Reshaping a minibinder against an adenylate kinase homolog

The binder covers a largely helical surface of the adenylate kinase isoenzyme 6 homolog from Pycnococcus provasolii. A tyrosine, a valine, an isoleucine and a methionine form a nonpolar strip there, flanked by glutamines and acidic residues. All structures and outcomes here are computed rather than measured, so any statement about binding is a prediction.

Target sequence: MGKRSRQQSSVADARQTNVLITGTPGTGKSTLAAQLAQRTGLEHVDVGDVVRNSQDKLHDGWDEHNAAYVLNEDALLDHLEPLVGGRGGCIVDHHSSDFYPERWFDKVVVLTCDNTVLYNRLEGRGYAVHKIQENVQHEIMQCSVEEANDAYAKDFVEVMRSDTDEEMRGNLERLVAWVQSRTTTDAVTVTV

Starting binder, 64 residues: MSMYEEMLESLLKRSKGMSRKEKKEFLKEEIQENLKESDDKEEMMFLFFIQKEYFKILDKGDKK

Folding the sequences together gives this model.
């Protein structure tokens, strides 16, 4: 089970706002994360890119069923800690949510998507049929929502539907407003 | 009675009494066996529809 308590109060007071955007592949995580980063100045951390650029340092081997390398979660956390846990100001974009330290995130966004919309997006990306099947089943069974609700306190988790461009635009505006509300003091948060 | 209704009723009957977690595992195994034999898009969409209707009924069944 992931821990939910804050363990480093002085680090939490120093770091900037962090957001995790999670959800089944194809639900629009990277698009939302990139747009939020552009609007807020936070840094988009695309975990997929981080893993791909790691030259095997973040992998535990090849999974023939998924035609993908297995993520070494501890190595990933060690790699990201100085940026996400230390400095902050990050929008972490990843399809998994249950192994990150709770202290890293001020909000966890779970994107959801109608299964037909999801199918069509994954097909358009050229996914192999068995990968499409796995991702659509994952979404139908609400695995990303349940994973986040199990790993984080409910007040931190927000589920957002992303079936249409209008819904995604609304999701973006809500998140921009939320991020701005945490930084509207105009000063470095100096808590005496 | 349509083919999806027959399959859906069978799945619901065979999983009666299972916990929600057990029902998810049961359904995954049943549908996966049907999916592994074909990459026919129409069959896949039918099976996805069955899965979605199954959970739709379960979510309403908290009232039933």
């Amino acid at each position: 089970m992931g821990k939910r308590s804050r363990q480093q109060s002085s680090v939490a007071d120093a770091r900037q706002t962090n957001v995790l955007i999670t959800g089944t592949p194809g639900t629009g995580k990277s698009t939302l994360a990139a747009q939020l980063a552009q609007r807020t100045g936070l840094e988009h951390v695309d975990v997929g890119d981080v893993v791909r650029n790691s030259q095997d340092k973040l992998h535990d081997g090849w999974d023939e069923h998924n035609a993908a390398y297995v993520l070494n979660e501890d190595a990933l956390l060690d790699h990201l800690e100085p940026l996400v846990g230390g400095r902050g100001g990050c929008i972490v974009d990843h399809h998994s949510s249950d192994f990150y330290p709770e202290r890293w995130f001020d909000k966890v966004v779970v994107l959801t998507c109608d299964n037909t919309v999801l199918y069509n997006r994954l097909e358009g990306r050229g996914y192999a049929v068995h990968k499409i099947q796995e991702n659509v089943q994952h979404e139908i069974m609400q695995c990303s929502v349940e994973e986040a609700n199990d790993a984080y306190a409910k007040d931190f988790v927000e589920v957002m539907r992303s079936d249409t461009d209008e819904e995604m635009r609304g999701n973006l505006e809500r998140l921009v407003a939320w991020v701005q509300s945490r930084t509207t003091t105009d000063a470095v948060t100096v808590t005496v | 009675m349509s083919m999806y209704e027959e399959m859906l009723e069978s799945l619901l009957k065979r999983s009666k009494g299972m916990s929600r977690k057990e029902k998810k595992e049961f359904l995954k195994e049943e549908i996966q066996e049907n999916l592994k034999e074909s990459d026919d898009k129409e069959e896949m969409m039918f099976l996805f529809f069955i899965q979605k209707e199954y959970f739709k009924i379960l979510d309403k069944g908290d009232k039933k």

The binder meets this surface with its second and third helices. Each mutant is made from, and compared with, the running best, which is initially the starting design.

The first mutant combines Lys24→Arg and Gln51→Asn, and the modelled interface deteriorates. In the starting design, Lys24 of the second helix lies against target Met141, hydrogen bonds to its backbone and forms a salt bridge with Glu146. Gln51 of the third helix hydrogen bonds to target Gln137 and rests on Ile140. The shorter asparagine may fall short, but the mutant has no reliable pose, and neither change can be singled out.

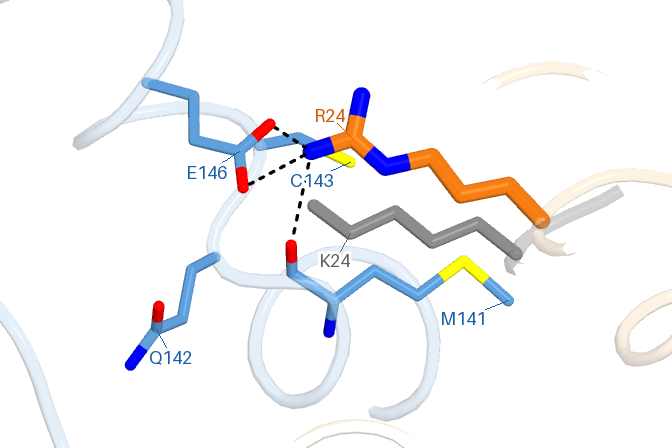
Lys24→Arg beside target Met141 and Glu146, with the old side chain gray, the new one orange and target residues blue. Each close-up shows one of several predicted models, with close polar atoms joined by dashes; the text follows the consensus of the predictions, so the two can differ.

With Met44→Lys and Gln51→Ser, the interface also deteriorates, and its placement is uncertain. Met44, in the third helix, normally nestles against target Tyr119, Val129 and Gln133. Lysine would bring a charge into that partly nonpolar spot, while serine has much less reach than glutamine.

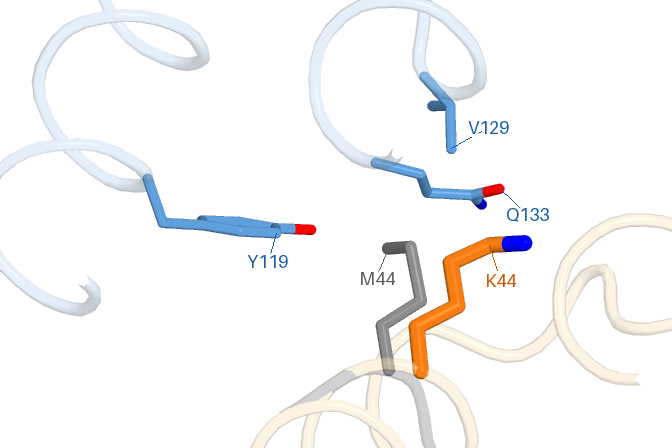
Met44→Lys near target Tyr119, Val129 and Gln133.

Phe48→Tyr alone makes the modelled interface deteriorate, leaving no trustworthy pose. Phe48 sits midway along the third helix, among target Tyr119, Gln133, Val136 and Ile140. Tyrosine adds only a hydroxyl, which suggests that this site lacks either room or a partner for it.

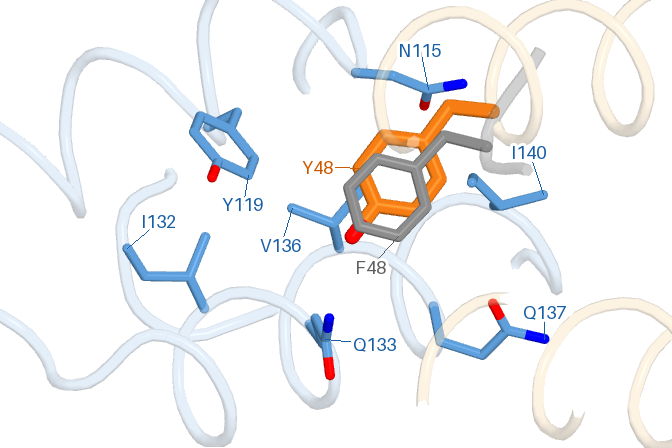
Phe48→Tyr among target Tyr119, Gln133, Val136 and Ile140.

Pairing Lys28→Ala with Phe48→Gln brings another deterioration, again without a dependable pose. Lys28, in the second helix, only grazes target Gln137 and Met141. Replacing the well-packed ring with a polar amide is the likelier cause, though the pairing cannot prove it.

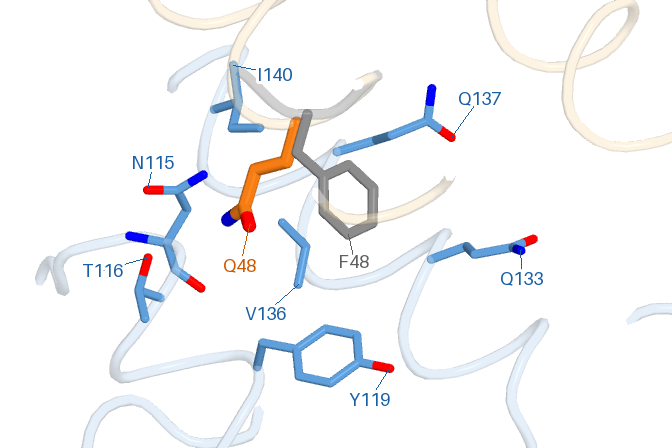
Phe48→Gln, overlaid on the earlier design's pose, near target Tyr119, Val136 and Ile140.

Under Lys28→Glu and Phe48→Lys, the interface deteriorates and cannot be placed with confidence. The first change reverses a peripheral charge. The second would put a charge against target Val136 and Ile140, where shedding its surrounding water should be costly.

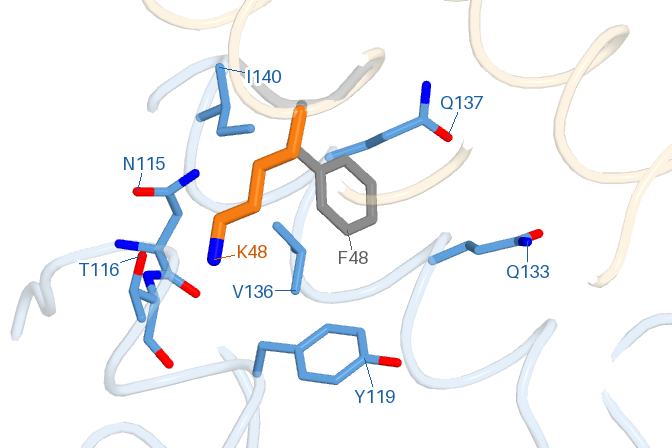
Phe48→Lys, overlaid on the earlier design's pose, near target Tyr119, Val136 and Ile140.

Phe48→Leu by itself causes a deterioration too, with the pose in doubt. Leucine is nonpolar, so that property alone seems insufficient. The site probably needs the size and flat shape of phenylalanine.

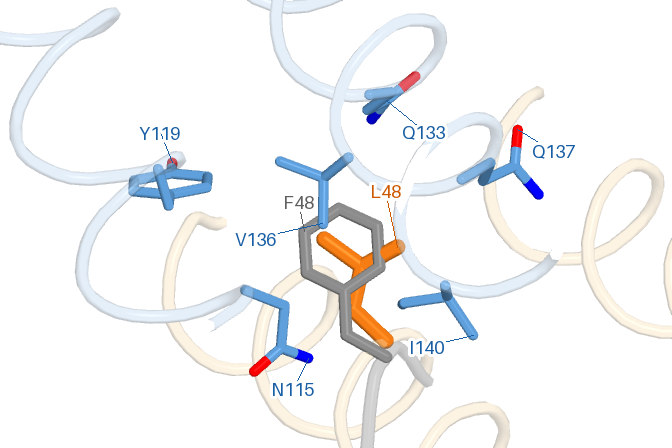
Phe48→Leu among target Tyr119, Gln133, Val136 and Ile140.

Ser38→Lys leaves the modelled interface essentially unchanged. Neither side chain makes lasting contact with the target from this binder loop, and the starting design remains the running best.

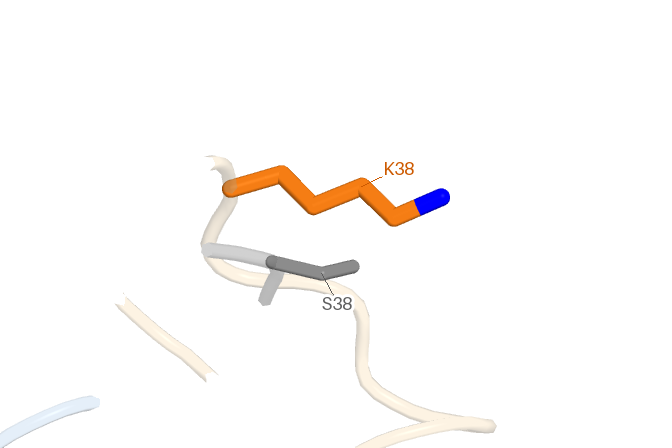
Ser38→Lys, with no target residue close enough to draw.

After Lys24→Asn, the interface deteriorates and no convincing pose emerges. Asparagine is short and neutral, so it cannot form the salt bridge to target Glu146 and may not reach the Met141 backbone. Length and positive charge both plausibly matter here.

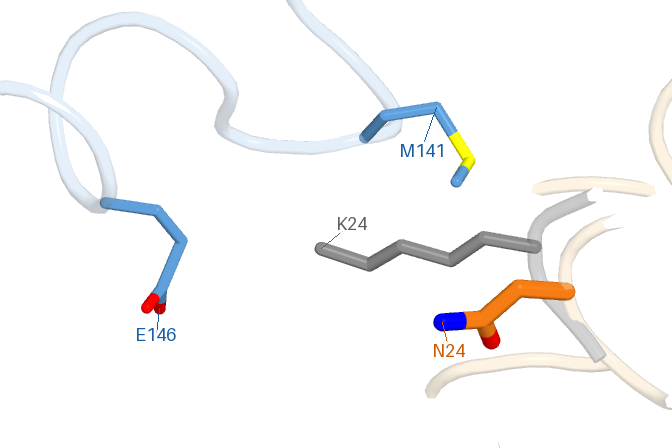
Lys24→Asn beside target Met141 and Glu146.

The mutant with Lys21→Ala and Ile31→Val improves the modelled interface and becomes the running best. Both positions lie in the second helix. Residue 21 has no persistent target contact in either form, and Val31 brushes target Gln133 as well as the Gln137 that isoleucine brushed. Elsewhere, binder Lys28 settles onto target Met141 and binder Met45 onto Thr116. The helices may seat better, but the changed residues' own contacts explain little.

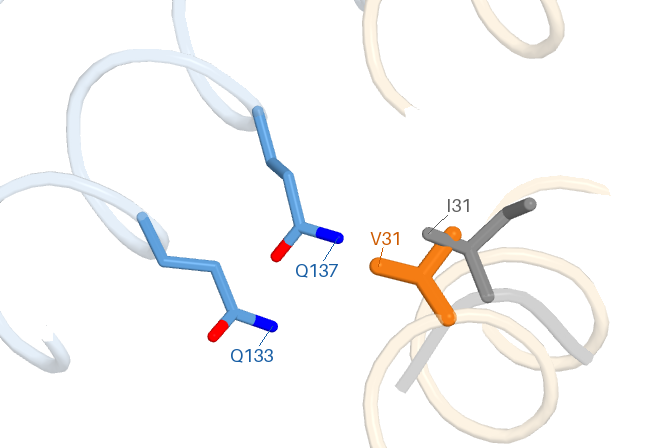
Ile31→Val near target Gln133 and Gln137.

Adding Lys28→Tyr and Met45→Phe improves the interface again, and both are carried forward. Tyr28 keeps the contact with target Met141 and also lies on Gln137. Phe45, in the third helix, keeps target Tyr119 but leaves Thr116. Binder Val31 now packs against Gln137, Gln32 hydrogen bonds to it, and Lys52 reaches target Ile140. Binder Lys41 loses a hydrogen bond to target Asn120, and Met44 leaves Val129. Broad, rigid rings may suit these sites, though their separate contributions are unknown.

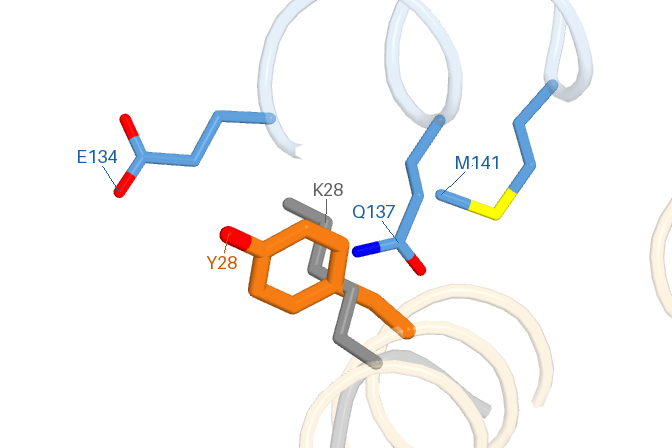
Lys28→Tyr near target Glu134, Gln137 and Met141.

Gln51→Trp makes the modelled interface deteriorate sharply. Tryptophan still touches target Ile140 but gives up both the hydrogen bond and the packing with Gln137. Binder Tyr28 loses target Met141, and Met44 and Phe48 lose Gln133. New contacts from binder Lys41 to target Asn120 and from Phe48 to Asn115 do not compensate. The bulky ring probably shifts the binder out of its fit.

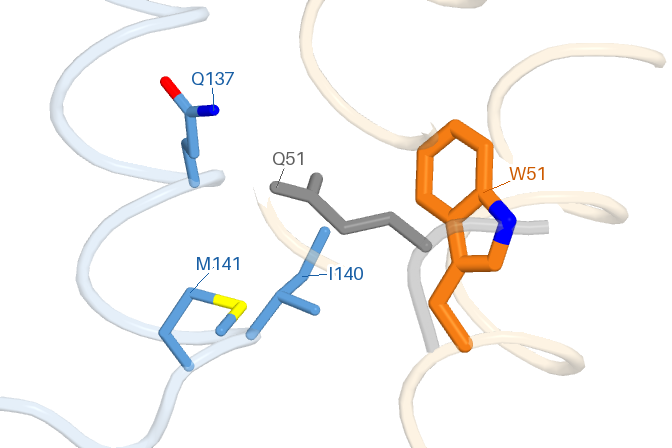
Gln51→Trp beside target Gln137, Ile140 and Met141.

With Phe55→Val, the interface improves, giving a new running best. The phenylalanine, late in the third helix, pressed on target Met141 and Gln142, whereas valine only skims them and Ile140. Binder Tyr28 loses Met141, but Asp59 gains a hydrogen bond to target Gln142. A smaller side chain may let this end of the helix approach the target's loop.

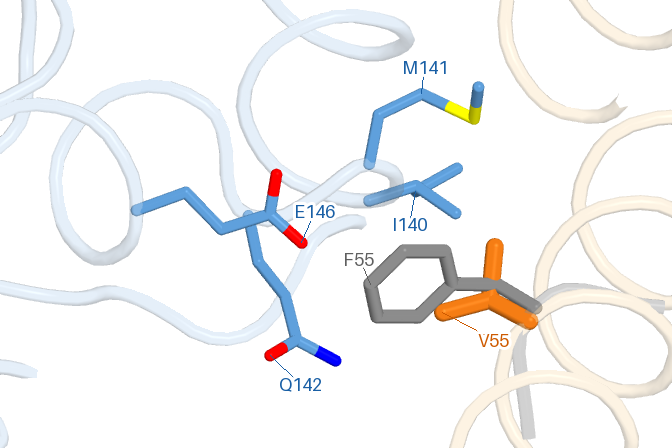
Phe55→Val near target Ile140, Met141 and Gln142.

Glu22→Gln leaves the interface about level and is not kept. This second-helix position makes no stable target contact before or after. The hydrogen bond from binder Asp59 to target Gln142 disappears at little apparent cost, so it may not fully explain the preceding gain.

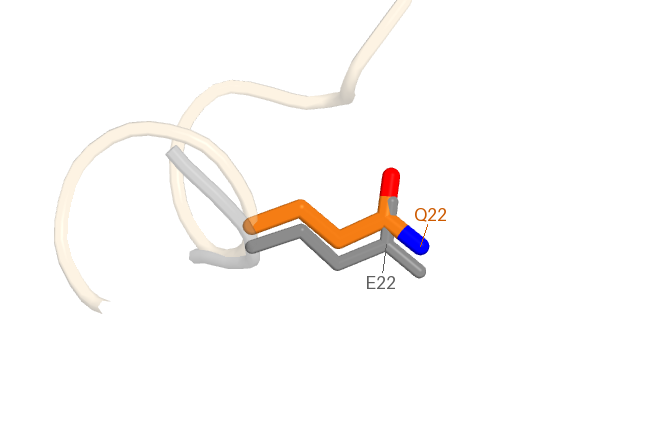
Glu22→Gln, with no target residue within drawing range.

Gln32→Trp together with Asp59→Leu produces a large deterioration. In the second helix, Trp32 trades the hydrogen bond to target Gln137 for packing on Glu134. Leu59 cannot hydrogen bond to target Gln142 and scarcely meets it. Binder Val31 also leaves Gln137, although Leu35 gains a backbone hydrogen bond to target Gln133, Met44 regains Val129, and Phe48 regains Tyr119. Nonpolar bulk seems poorly matched to at least one of these polar edges.

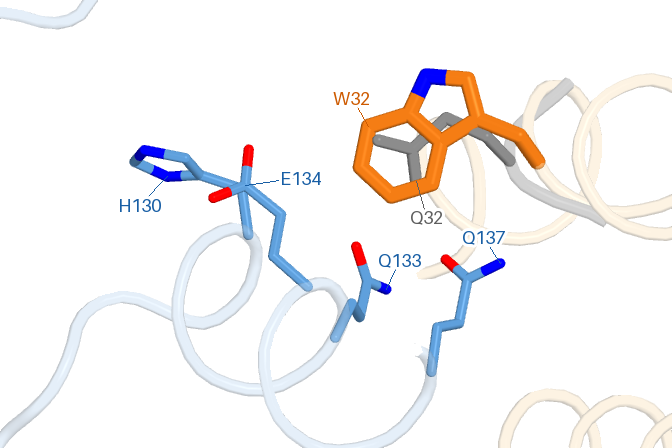
Gln32→Trp near target Gln133, Glu134 and Gln137.

When Lys24→Arg accompanies Phe48→Leu, the modelled interface deteriorates severely. Arg24 holds target Met141 and its backbone but lacks the salt bridge to Glu146. Leu48 keeps target Val136 and Ile140 but misses Gln133. Binder Val31 loses its packing on target Gln137, and Gln51 its hydrogen bond there. Leucine has already done poorly alone, making it the stronger suspect.

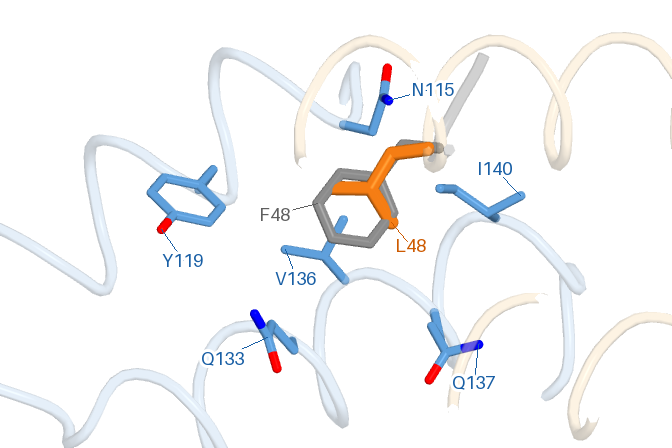
Phe48→Leu near target Gln133, Val136 and Ile140.

Lys41→Leu with Phe45→Ile leads to a steep deterioration and an unresolved pose. In the running best, Lys41 starts the third helix by lying along target Tyr119 and pairing with Glu123, while Phe45 covers Thr116 and Tyr119. Leucine cannot supply the charge, and isoleucine offers no ring. Either loss could be responsible.

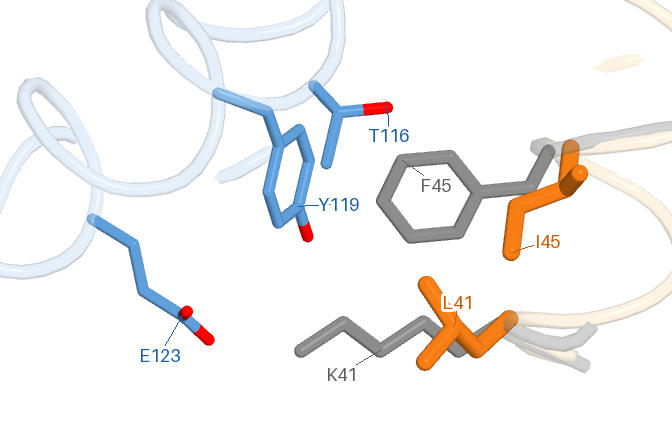
Lys41→Leu and Phe45→Ile near target Thr116, Tyr119 and Glu123.

Gln32→Lys improves the modelled interface and joins the running best. Lysine gives up the hydrogen bond to target Gln137 and only just reaches that residue, so direct contacts do not explain the gain. Its charge may complement the acidic surroundings, including target Glu134, though no salt bridge appears.

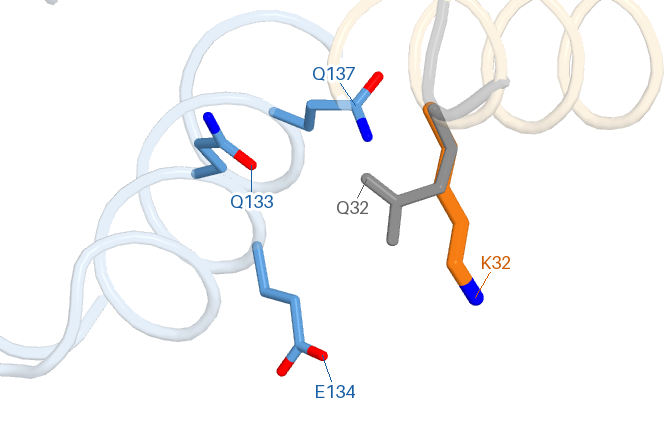
Gln32→Lys near target Gln133, Glu134 and Gln137.

Combining Lys24→Arg with Asp59→Asn yields an improvement, and both are kept. Arg24 preserves the contacts with target Met141 and the salt bridge to Glu146, and now also packs against that glutamate. Asn59 retains the hydrogen bond to target Gln142 while removing a negative charge. Neither is tested alone, but arginine is evidently compatible with this site, despite its presence in earlier mutants that fared poorly.

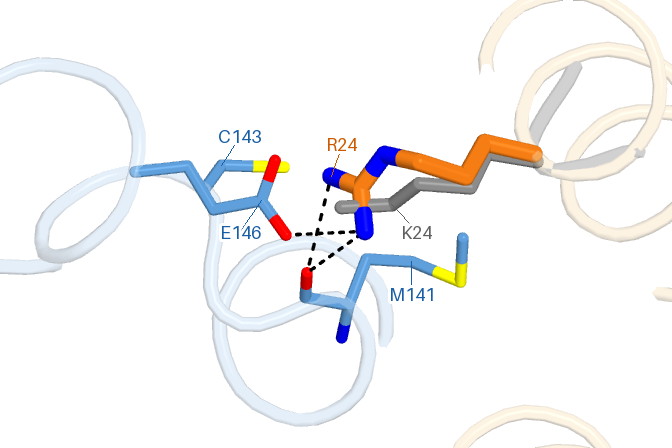
Lys24→Arg beside target Met141, Cys143 and Glu146.

This mutant is the overall best, with a confidently modelled interface that is greatly improved over the start. It carries Lys21→Ala, Lys24→Arg, Lys28→Tyr, Ile31→Val, Gln32→Lys, Met45→Phe, Phe55→Val and Asp59→Asn.

Final binder: MSMYEEMLESLLKRSKGMSRAEKREFLYEEVKENLKESDDKEEMFFLFFIQKEYVKILNKGDKK

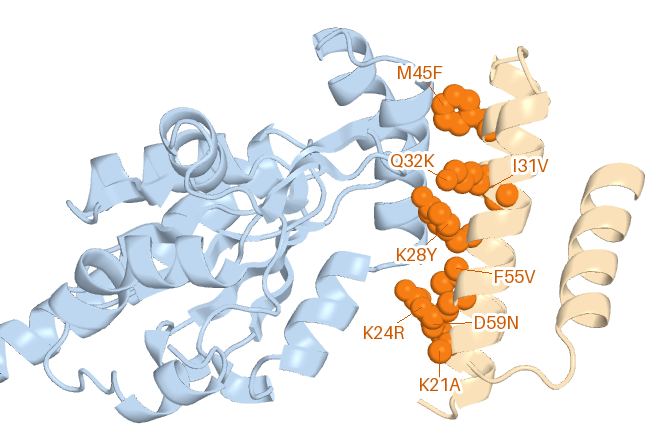
The final complex, with the target pale blue, the binder pale orange and side chains that differ from the start as orange spheres.

The predictions favor a nonpolar center built around binder Phe48, set against target Tyr119, Gln133, Val136 and Ile140. Binder Met44 and Phe45 extend the cover over Tyr119. Binder Tyr28, Val31, Leu35 and Gln51 surround target Gln137, while Leu27, Gln51 and the compact Val55 meet Met141.

Around that center, the predictions favor long, positive side chains facing the target's acids: binder Arg20 and Arg24 at Glu146, Lys41 at Glu123, and Lys52 at Asp114. They also prefer lysine at binder position 32 and accommodate a small hydrogen-bonding residue at 59, facing target Gln142. They argue against every tested replacement of Phe48, a short neutral residue at 24, and tryptophan at 51. Less certainly, because the changes come in pairs, they discourage shortening Gln51, putting a charge at 44, removing the ring at 45, and placing nonpolar side chains at 32, 41 or 59.